The target was the B5 domain of the phenylalanine–tRNA ligase beta subunit from Methanococcus aeolicus: LTPDSAEITIDEINTRLGLNLNAGEIIACLKKARYDAQYSYEDENIKITIPAYRTDILNNMDIIKDVAINYGYENFNG

The starting design was a 73-residue minibinder: NPLARALFAFVAFLIHLARVFLSEEMAKIYIQKIKEAEKVVEENADSDSDESQRRLEEARQIMMRLLLEILSQ

The site was largely helical. Binder helix 1 lay against target R16, L17, G18 and L19 and reached the rings of Y71 and F76, while binder helix 3 ran along target K65, A68, I69, G72 and Y73 to F76 and N77. All structures and changes in binding described here were computed, and none was checked by experiment. Each mutant was made from the best design so far, called the parent.

## Mutant 1: F10W, M64T, L68F

This triple mutant was predicted to bind far more weakly and was discarded. Binder W10 reached beyond target F76 to Y71, G72 and N75, and binder F68 added target Y73. However, binder M64 had rested on target G72 and Y73, whereas the shorter, polar threonine only grazed the surface. That loss may have mattered, although no substitution was tested alone.

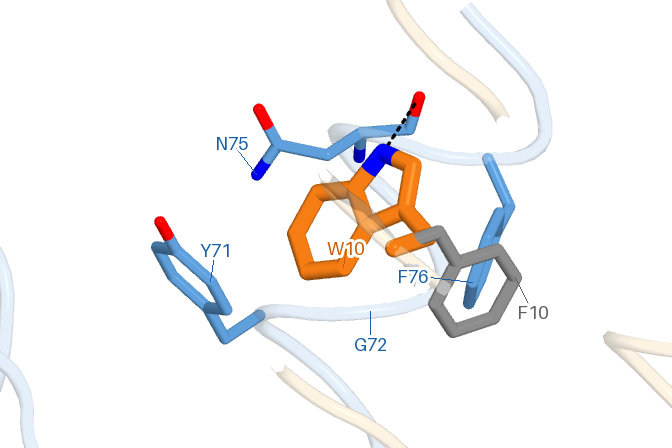
F10W beside target Y71, G72, N75 and F76, with the old side chain gray, the new one orange and target residues blue. Here and below, any dashes link polar atoms that lie close in one sampled model; a bond that most other predictions lack is treated as absent in the text.

## Mutant 2: L68R

L68R left predicted binding essentially unchanged, so the parent stayed. Arginine kept the leucine's contact with target I69 and added a hydrogen bond to Y73, but packing lost elsewhere may have offset it.

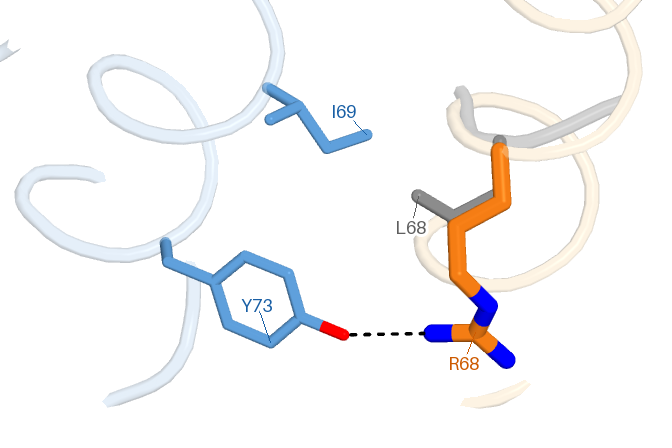
L68R with target I69 and Y73.

## Mutant 3: F10I, V20D, Q73Y

A large predicted loss followed these substitutions, and none was kept. Binder D20 replaced packing against target R16 with a salt bridge, binder I10 still touched target F76, and position 73 remained peripheral. Binder F13 lost target F76, and binder F21 lost target L17. The new charge pair may not have repaid this disruption and the cost of shedding water.

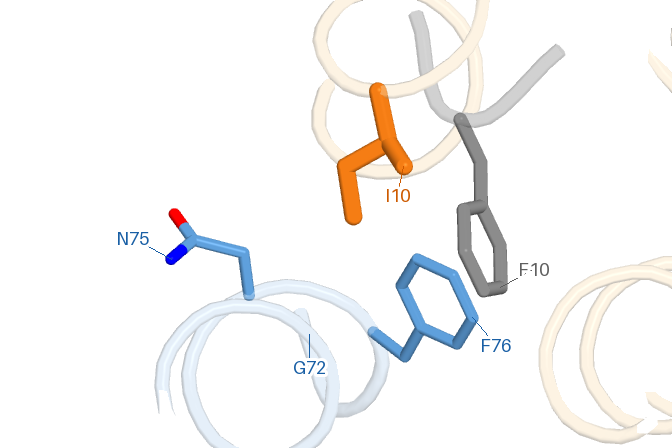
F10I with target G72, N75 and F76.

## Mutant 4: F10E, M64W

Together, F10E and M64W made little predicted difference and were not retained. Binder W64 extended the methionine's contacts to target F76, while binder E10 kept that same ring and hydrogen-bonded to target Y71. Binder F13 lost target A68 and F76, so gains and losses may have cancelled.

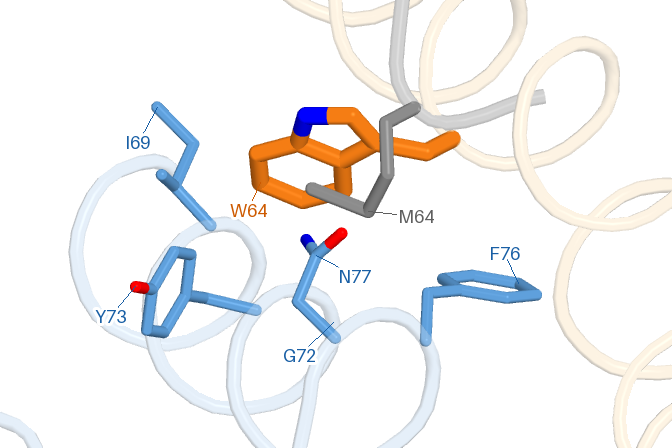
M64W among target I69, G72, Y73, F76 and N77.

## Mutant 5: E36K, M64F, L68R

This combination was predicted to bind more tightly and became the parent. Binder F64 covered target G72 and Y73, as methionine had, and also reached F76 and N77. Binder R68 hydrogen-bonded to target Y73, while binder L67 took over the packing against target I69. Since L68R alone had been neutral and position 36 made no lasting contact, the new ring between two target aromatics was the likeliest contributor, though it was not isolated.

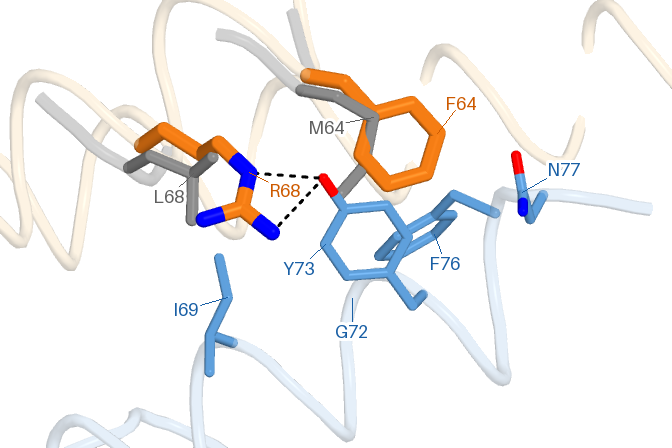
M64F and L68R with target I69, G72, Y73, F76 and N77.

## Mutant 6: L17Y

The modelled interface deteriorated sharply with L17Y, which was dropped. The binder's leucine had touched target L17, and tyrosine added a hydrogen bond to that residue's backbone and a contact with A68. But binder H16 lost its bond to target R16, and binder F13 lost target L19, suggesting that the larger ring displaced its neighbours.

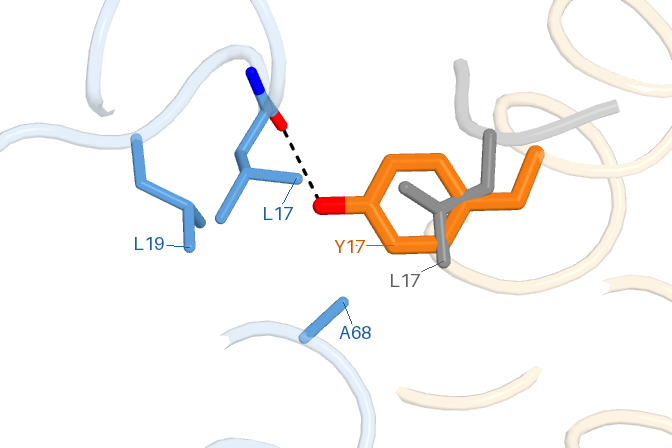
Binder L17Y with target L17, L19 and A68.

## Mutant 7: A9R, I15K

A9R with I15K gave a predicted gain, and both were carried forward. Binder A9 had scarcely reached target F76, whereas the long arginine side chain lay against it. Position 15 had no persistent target contact before or after. The added packing offered one explanation, but the effects of the two substitutions were not separated.

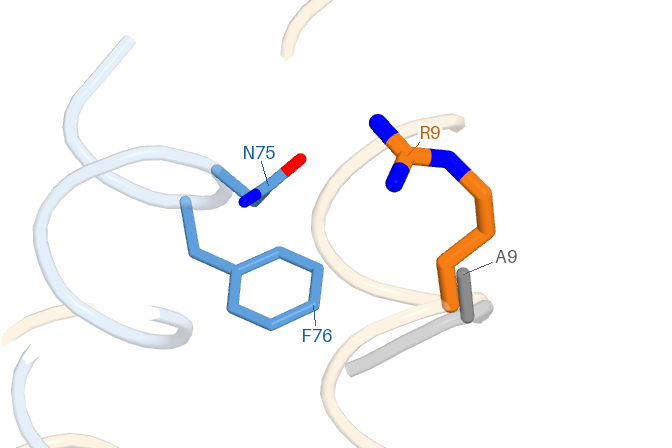
A9R near target N75 and F76.

## Mutant 8: H16L, L67Y

Predicted binding fell steeply with H16L and L67Y, and the parent was retained. The mutant could not be placed reliably on the target, so its contacts were unknown. Binder H16 had hydrogen-bonded to the backbone of target R16 and G18, which a leucine side chain cannot do. Tyrosine might also have crowded target I69, where binder L67 had fitted.

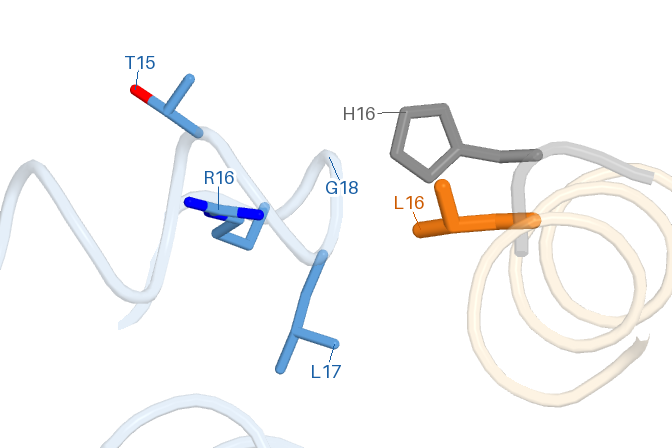
H16L with target T15, R16, L17 and G18.

## Mutant 9: R9V, F21D, L67M

These substitutions produced a large predicted loss and were rejected. Binder V9 and M67 preserved contact with target F76 and I69, respectively. Binder F21, however, had nestled against target L17, M61 and K65, and aspartate exchanged this for a salt bridge to R16. Giving up nonpolar packing was a plausible cause.

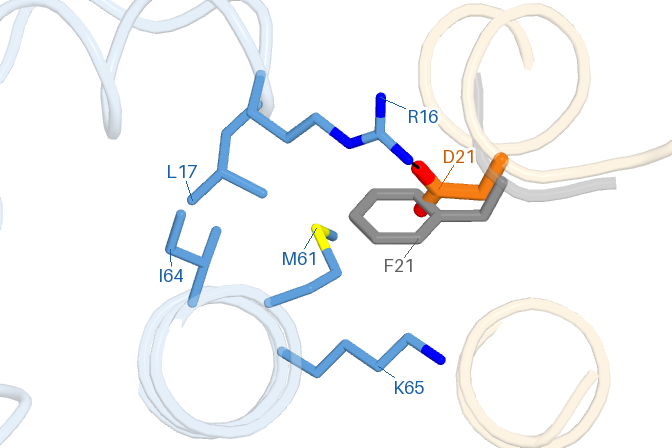
F21D among target R16, L17, M61, I64 and K65.

## Mutant 10: R9S

R9S was predicted to bind about as well as the parent, which stayed in place. Serine still touched target F76. The gain in mutant 7 therefore seemed not to require arginine's length or charge.

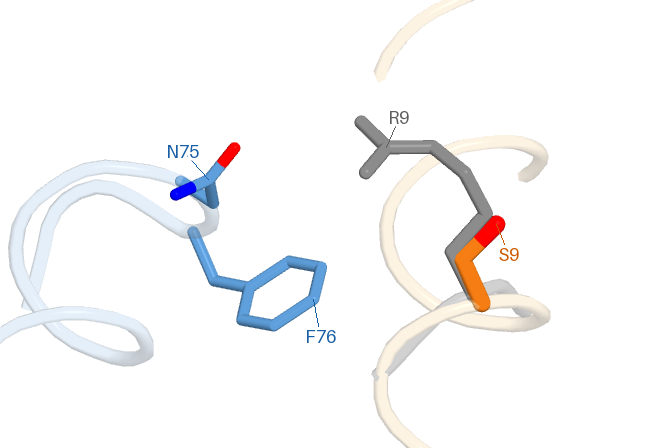
R9S beside target N75 and F76.

## Mutant 11: L71E

With L71E the modelled interface deteriorated, so leucine was kept. It had contacted target A68 and I69. Glutamate retained I69 and made a backbone hydrogen bond to target K65, but lost A68 and brought its negative charge near target D66. Repulsion and poorer nonpolar packing probably both contributed.

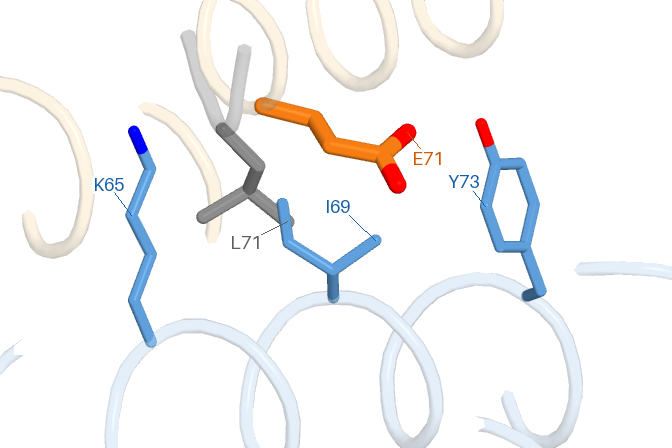
L71E with target K65, I69 and Y73, the old binder superimposed on the new pose.

## Mutant 12: A6M

A slight predicted gain made the A6M mutant the new parent. Alanine had only brushed target F76, while methionine settled against it. The longer, flexible side chain presumably covered a little more of the ring.

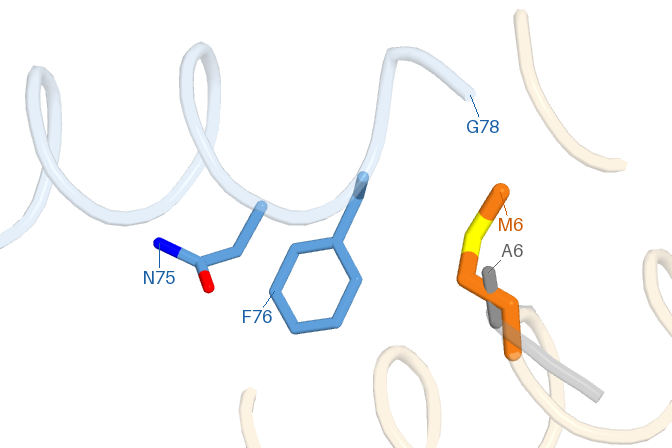
A6M near target N75, F76 and G78.

## Mutant 13: R9W, F10W, L71D

This mutant was predicted to bind much more weakly and was set aside. No dependable bound arrangement emerged, so contacts could not explain the result. Adjacent tryptophans may have crowded target F76, and aspartate put a negative charge where binder L71 had lain against target K65, A68 and I69.

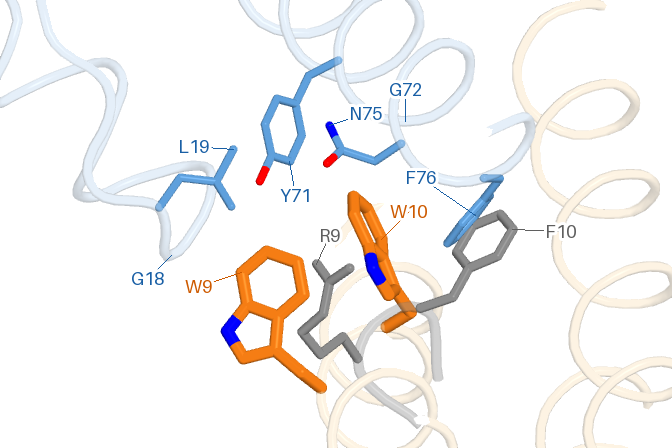
R9W and F10W with target G18, L19, Y71, G72, N75 and F76.

## Mutant 14: F10M

F10M brought a slight predicted loss and was not adopted. Methionine still met target F76, but binder F13 lost target A68 and binder R60 lost its packing against target N77. The rigid phenylalanine may have supported the surrounding contacts a little better.

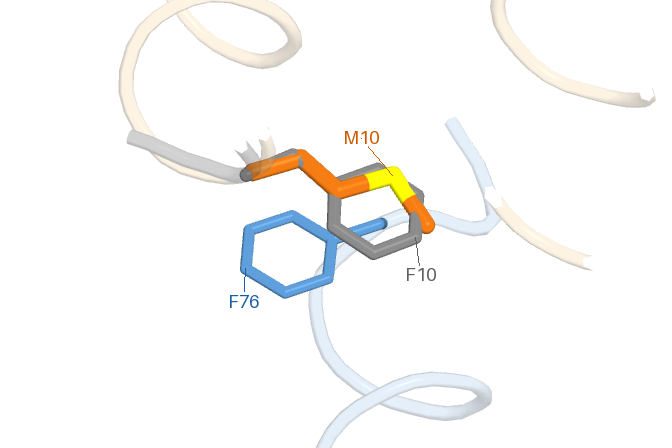
F10M beside target F76.

## Mutant 15: R9M

Predicted binding held steady with R9M, and the parent kept arginine. Methionine made only glancing contact with target F76, while binder M6 gained target G78. Close packing from position 9 thus appeared dispensable.

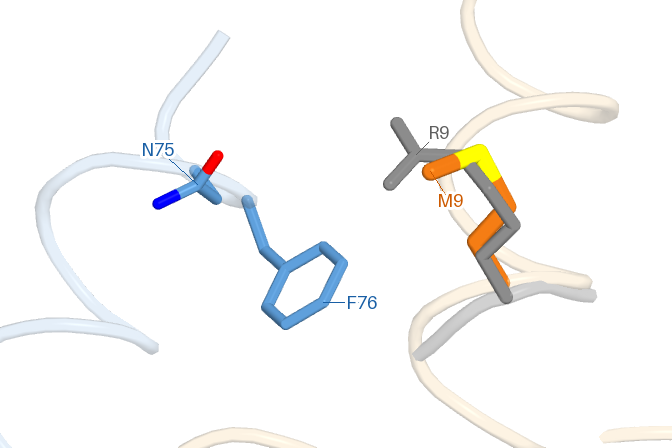
R9M with target N75 and F76.

## Mutant 16: M6A, D46N, F64M

Weaker binding was predicted for this combination, which was discarded. Binder A6 hardly reached target F76, and binder M64 kept target Y73 but lost F76 and N77. Binder loop position 46 lay outside the interface. The result was consistent with a benefit from covering F76, without showing how much each reversion cost.

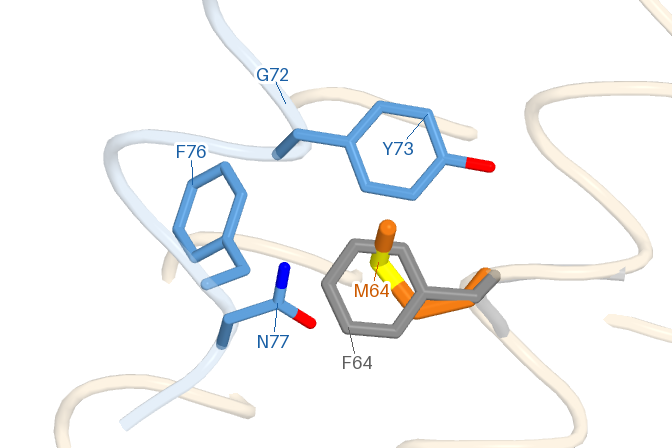
F64M with target G72, Y73, F76 and N77.

## Mutant 17: F10M, L71F

The modelled interface deteriorated greatly with F10M and L71F, leaving the parent unchanged. Because F10M alone had cost little, L71F or the pairing was implicated. Binder F71 touched target K65, A68 and I69 just as leucine had, but binder L67 shifted from target I69 to G72. The ring may have been too bulky, although the contacts did not explain so large a loss.

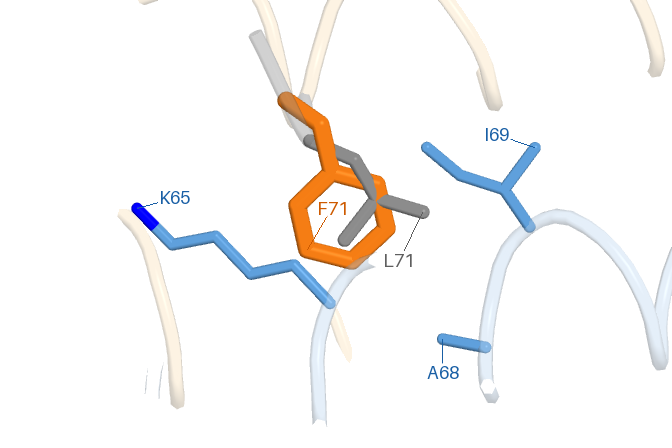
L71F against target K65, A68 and I69.

## The resulting design

Mutant 12 was the best design, predicted to bind far more tightly than the start: NPLARMLFRFVAFLKHLARVFLSEEMAKIYIQKIKKAEKVVEENADSDSDESQRRLEEARQIMFRLLREILSQ

It carried A6M, A9R, I15K, E36K, M64F and L68R, and its interface was modelled with confidence.

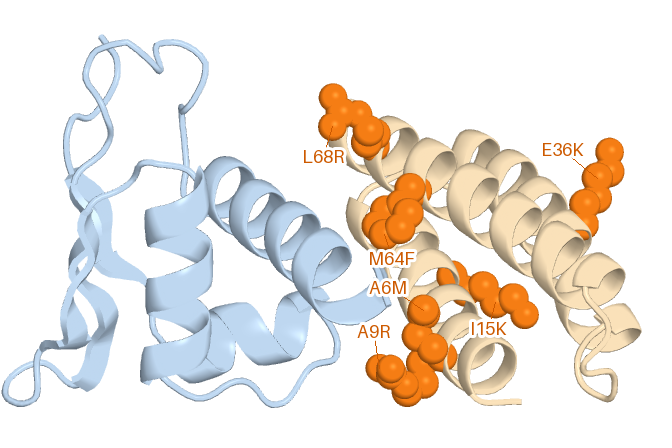
The final complex, with the target pale blue, the binder pale orange and side chains that differ from the start as orange spheres.

The predictions favored surrounding target F76 with nonpolar side chains: phenylalanine at binder positions 10 and 64, with a little help from methionine at 6. Binder position 9 accepted arginine, serine or methionine. Further along helix 1, the favored design kept aromatic F13 against target L19, A68, Y71 and F76, and binder F21 against target L17, M61 and K65. On helix 3, leucines at 67 and 71 suited the surface around target I69. Hydrogen bonds ran from binder H16 to the backbone of target R16 and G18, from binder R60 to target F76 and N77, and from binder R68 to target Y73, although L68R alone brought no predicted gain.

The predictions argued against tyrosine at binder position 17 and against acidic or bulkier residues at 71. Less directly, the combined mutants warned against replacing binder H16 with leucine, shrinking position 64, placing tryptophan at 10, or trading nonpolar contacts at 20 and 21 for a salt bridge to target R16.